Target, a DUF4410 domain-containing protein from Niveibacterium umoris: MLALASAACTMNPPPYATSFQNVQKIKKLQQPVKVGTFDLGSNELAKISLRANTMKPAQGSFADYVRGAAIAELQQGNKLATDGDNELIATVTENMLDSTGFETGHGRMAARFTLKRGSATSFNKTLTANVDWPSSFVGSIAIPNAVNAYPDLVEKLLGNLWSDPDFVNALK

Starting minibinder: SLKFTGPLTLEERNELVNIMEINVFKVLGEIAEEYGVSLEDLPEKLLTKEIGEMLFEAVRGADTEEEFKAAFREFAISYYFKNQ

All structures and outcomes were computed rather than measured, with each effect obtained by comparing predicted interfaces.

## Candidate 1: E65D

With E65D, the modelled interface improved, and this candidate became the parent. Neither the glutamate nor the shorter aspartate, in binder helix 4, made steady contact with the target. Elsewhere, binder M20 gained a contact with target F102, but the contacts did not show how the change led to this.

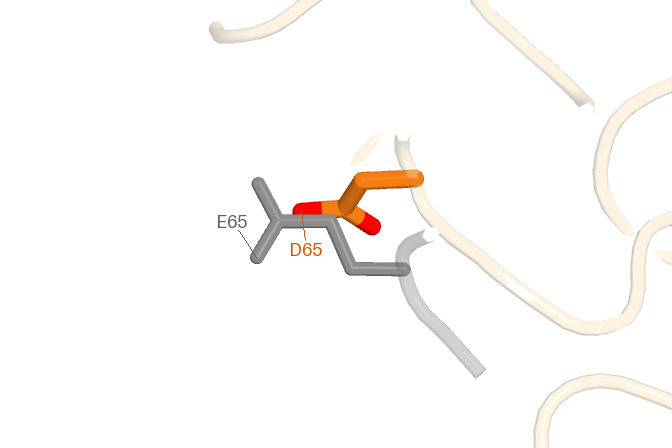
Close-up of E65D, with the old side chain gray and the new one orange; target residues, blue in other close-ups, are too distant to be drawn. Dashes in these pictures mark polar contacts in a single prediction; the text goes by what most predictions agree on, which may be fewer bonds.

## Candidate 2: L10Y/E21D/L55F

Predicted affinity fell sharply with L10Y/E21D/L55F, and the parent was kept. In the parent's helix 1, L10 lay against target M96 and D98, while E21 contacted target F137 and V138 and hydrogen-bonded to the G139 backbone. Binder L55, in helix 3, only grazed target F102. The candidate could not be placed reliably on the target. The larger rings may have fitted badly, or aspartate may have been too short to reach G139.

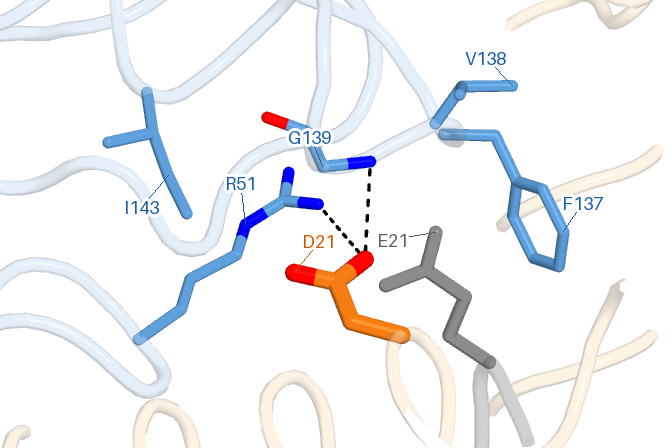
Close-up of E21D with target R51, F137, V138, G139 and I143.

## Candidate 3: L10F

L10F alone gave a far poorer predicted binder and was discarded. The leucine had rested on M96 and D98 in a target strand, whereas phenylalanine left the binding geometry uncertain. Both aromatic replacements tried here had this result, suggesting that the site suited a smaller aliphatic side chain.

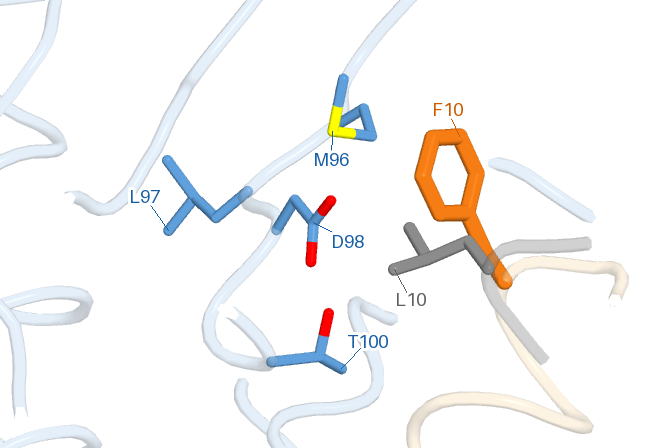
Close-up of L10F with target M96, L97, D98 and T100.

## Candidate 4: I19R

I19R scored about level with the parent and was not adopted. Neither isoleucine nor arginine at this helix 1 position engaged the target consistently, which may explain why a charge was tolerated. A new contact between binder V17 and target F102 brought no clear benefit.

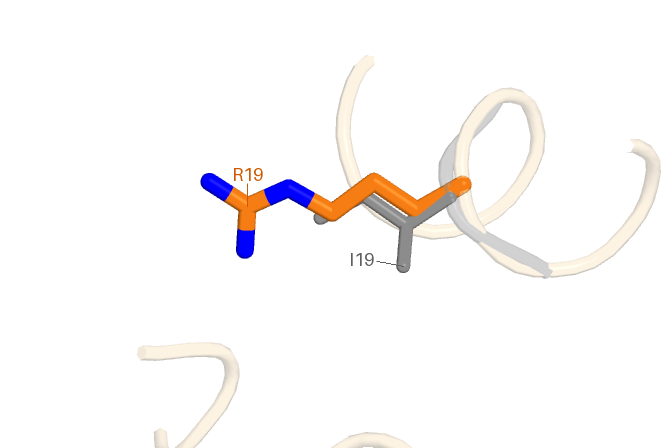
Close-up of I19R, with no target residue near enough to be drawn.

## Candidate 5: E21I/K49F

E21I/K49F was computed to be highly unfavorable, so the parent stood. Binder E21 had hydrogen-bonded to the backbone of target G139, a bond that an isoleucine side chain cannot form. Binder K49, in helix 3, had lain against target E103 and bonded to it through its own backbone; phenylalanine removed the positive charge beside that acid. No dependable complex was predicted, and either change could have been responsible.

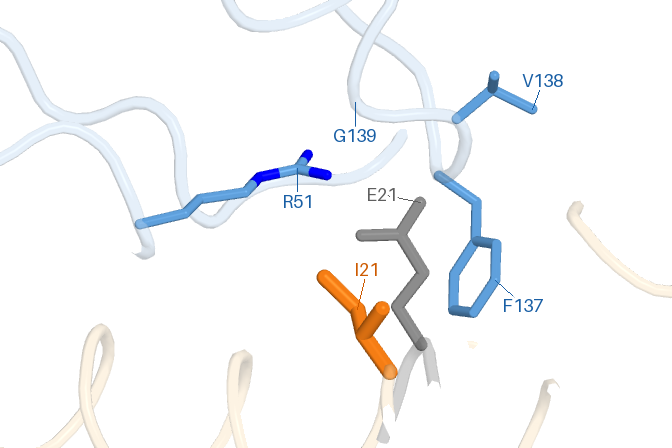
Close-up of E21I with target R51, F137, V138 and G139.

## Candidate 6: M20F

The modelled interface deteriorated markedly with M20F, which was not retained. Like the methionine in helix 1, the phenylalanine touched target F102 and F137, but binder F25 lost its contact with F137. A rigid ring may have fitted these aromatics less well than a flexible chain. A new salt bridge from binder R13 to target D98 and a contact from binder N14 to target T100 did not compensate.

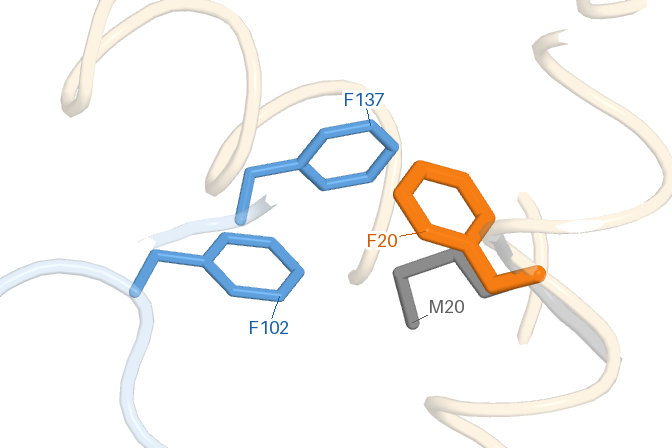
Close-up of M20F with target F102 and F137.

## Candidate 7: L47I/F56T

L47I/F56T scored below the parent and was set aside. In a binder loop, L47 had reached both target F102 and F137, but isoleucine reached only F137. In helix 3, the small, polar threonine lost the contact that F56 had made with target F102. Reduced nonpolar cover of F102 plausibly outweighed gains by binder R13, N14 and V17, although the two changes were not separated.

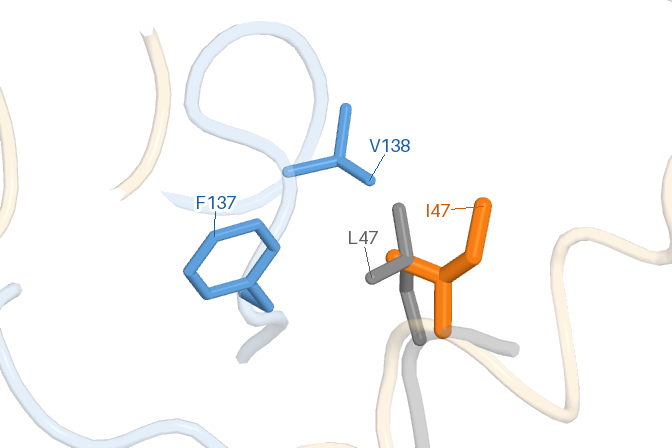
Close-up of L47I with target F137 and V138, with the old binder laid onto the new pose.

## Candidate 8: E21F

With E21F, predicted affinity dropped steeply, and the parent remained in place. Glutamate had combined contact with target F137 and V138 with a hydrogen bond to the G139 backbone. Phenylalanine offered bulk but no hydrogen-bond acceptor, and its complex could not be modelled with confidence. This single change suggested that the position needed more than nonpolar surface.

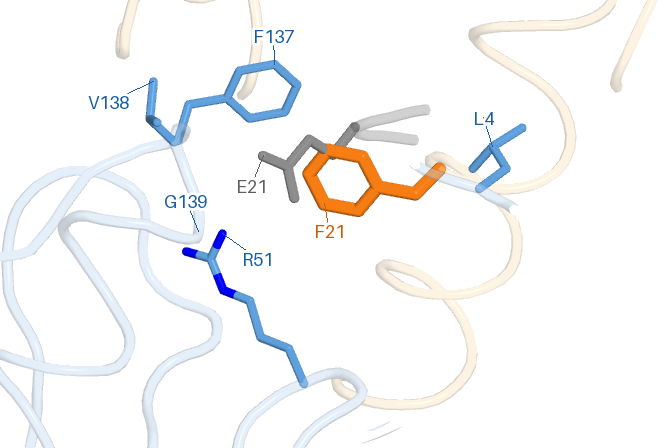
Close-up of E21F with target L4, R51, F137, V138 and G139.

## Candidate 9: V24Y

V24Y was a much poorer predicted binder and was rejected. Valine and tyrosine at this helix 1 position both contacted target F137, so the contacts did not explain the loss. The larger, hydroxyl-bearing ring may have crowded a space suited to valine.

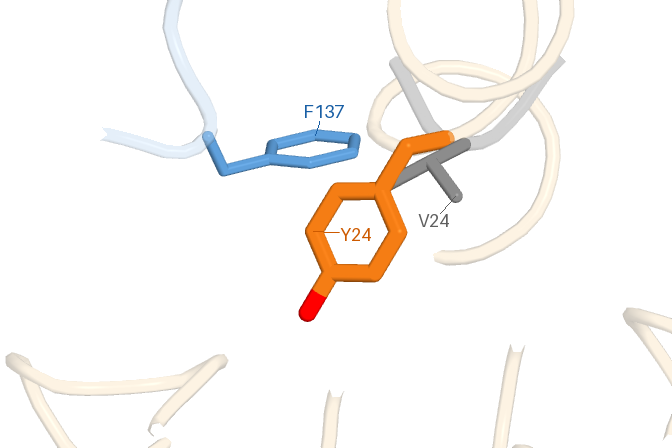
Close-up of V24Y with target F137.

## Candidate 10: R13F/M20R

R13F/M20R scored far below the parent, which was retained. Binder R13, in helix 1, had lain along target T100 and hydrogen-bonded to it, while M20 had touched target F102 and F137. The changes removed a hydrogen-bond donor from a polar site and put a charge into a nonpolar one. Either could explain why no reliable binding arrangement emerged.

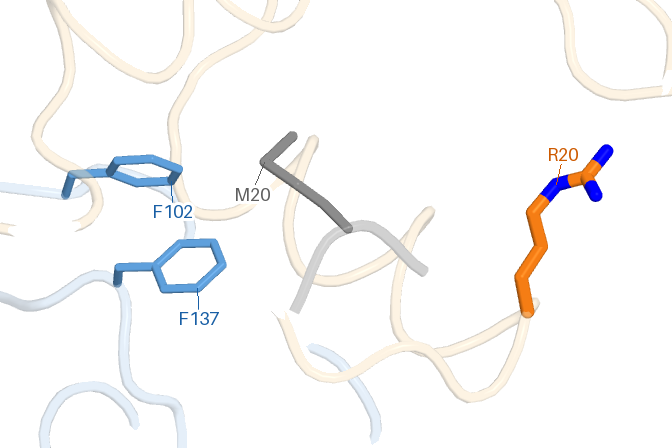
Close-up of M20R with target F102 and F137, with the variant laid onto the earlier design's pose.

## Candidate 11: N14E/F25L

The helix 1 pair N14E/F25L was computed to be unfavorable and was not carried forward. Binder N14 had hydrogen-bonded to the backbone of target S49 and R51. Glutamate still bonded to both residues and touched target L50 and T100, but no longer nestled against R51. Leucine kept F25's contact with target F137 but not with V138, and binder M20 also lost F137. Looser packing around that ring was a plausible cause, though neither change was tested alone.

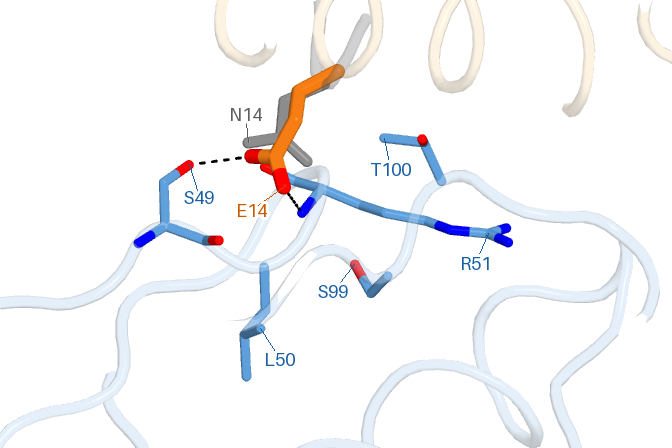
Close-up of N14E with target S49, L50, R51, S99 and T100.

## Candidate 12: I19R/G52L/M54K

Predicted affinity rose with I19R/G52L/M54K, making this the new parent. In binder helix 3, G52 had scarcely reached target F102, whereas leucine lay against both F102 and F137. Binder positions 19 and 54 had no stable target contact before or after. Elsewhere, binder V17 met target F102, and binder R13 and K49 formed salt bridges with target D98 and E103, respectively. Since I19R alone had been neutral, leucine filling space beside the aromatics was the likeliest explanation, but G52L was never isolated.

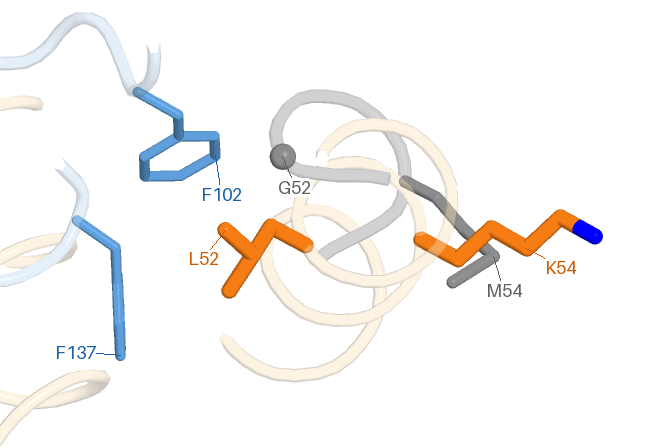
Close-up of G52L and M54K with target F102 and F137.

## Candidate 13: F4K/E44A

F4K/E44A scored above the parent and replaced it. Binder position 4, in a loop, and position 44, in helix 2, lacked steady target contacts with either the old or the new side chains. Both changes made the binder's net charge less negative, but the contacts offered no explanation for the gain.

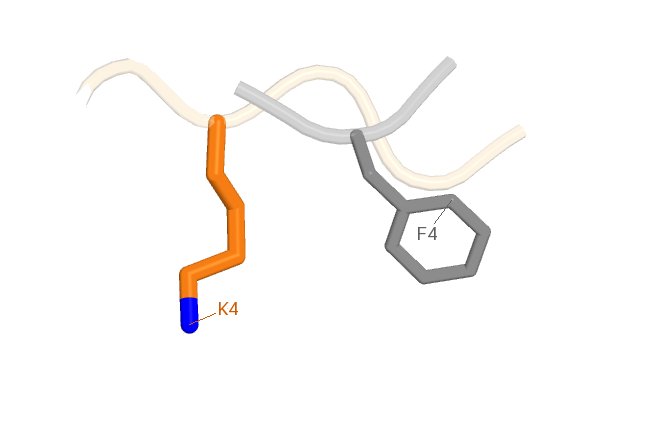
Close-up of F4K, with the old binder laid onto the new pose and no target residue near enough to be drawn.

## Candidate 14: L47W

With L47W, the modelled interface deteriorated, and the parent was kept. Tryptophan preserved this binder loop's contact with target F137. However, binder M20 lost F137, and binder F25 lost both F137 and V138, suggesting that the bulky indole displaced the target loop from its other partners.

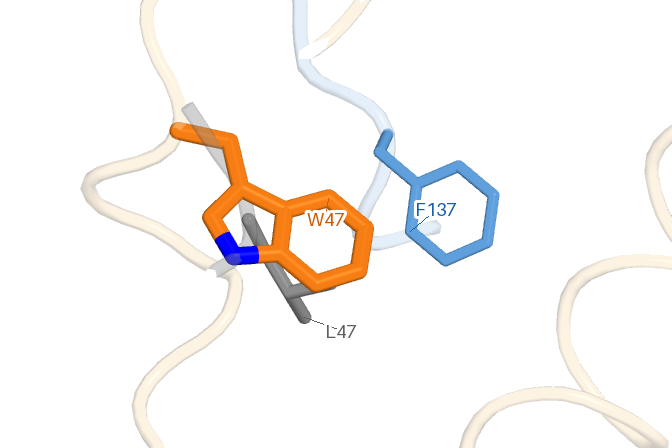
Close-up of L47W with target F137, with the old binder laid onto the new pose.

## Candidate 15: N18L/E21S/F25Y

N18L/E21S/F25Y gave a far poorer predicted binder and was dropped. In the parent's helix 1, N18 touched target A52, while E21 and F25 both met target F137 and V138. The candidate's position on the target was uncertain. Serine may have been too short to keep E21's bond to the target G139 backbone, but the nonpolar leucine or the tyrosine hydroxyl could also have contributed.

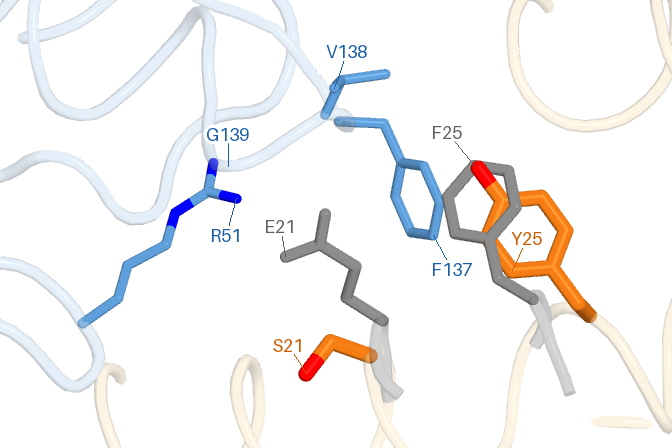
Close-up of E21S and F25Y with target R51, F137, V138 and G139.

## Final design and target preferences

The best design was candidate 13, which carried F4K/I19R/E44A/G52L/M54K/E65D. It scored far above the starting design, and its interface was predicted with confidence.

Final sequence: SLKKTGPLTLEERNELVNRMEINVFKVLGEIAEEYGVSLEDLPAKLLTKEILEKLFEAVRGADTDEEFKAAFREFAISYYFKNQ

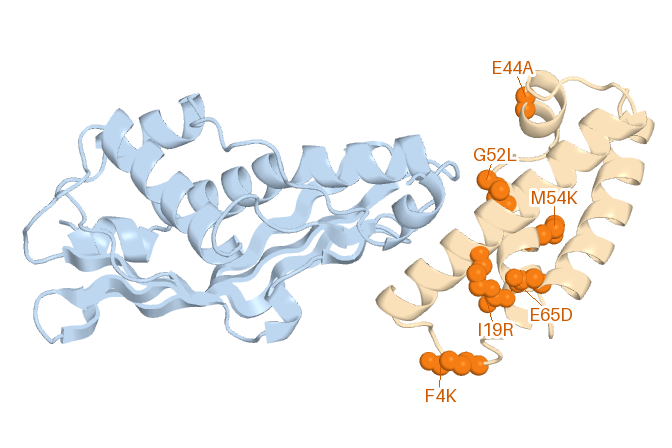
The whole final complex, with the target pale blue, the binder pale orange and side chains that differ from the start as orange spheres.

The predictions favored close nonpolar packing around target F102 and F137. Binder M20 and L52 contacted both rings, V17 and F56 covered F102, and V24, F25 and L47 covered F137. Leucine in place of glycine at binder position 52 accompanied a gain, but the larger aromatics of M20F, V24Y and L47W were each unfavorable. Candidates that shrank binder F25 or F56 also scored lower, though each carried a second change.

Around this core, the predictions favored keeping binder L10 against target M96 and D98, and E21 bonded to the target G139 backbone. Phenylalanine alone at either position was highly unfavorable, as was every candidate that replaced E21. The remaining polar contacts came from binder R13 with target D98 and T100, N14 with the target S49 and R51 backbone, and K49 with target E103, although these positions were changed only in combination. Overall, the predictions favored preserving these polar partners and avoiding extra aromatic bulk where side chains already met the target.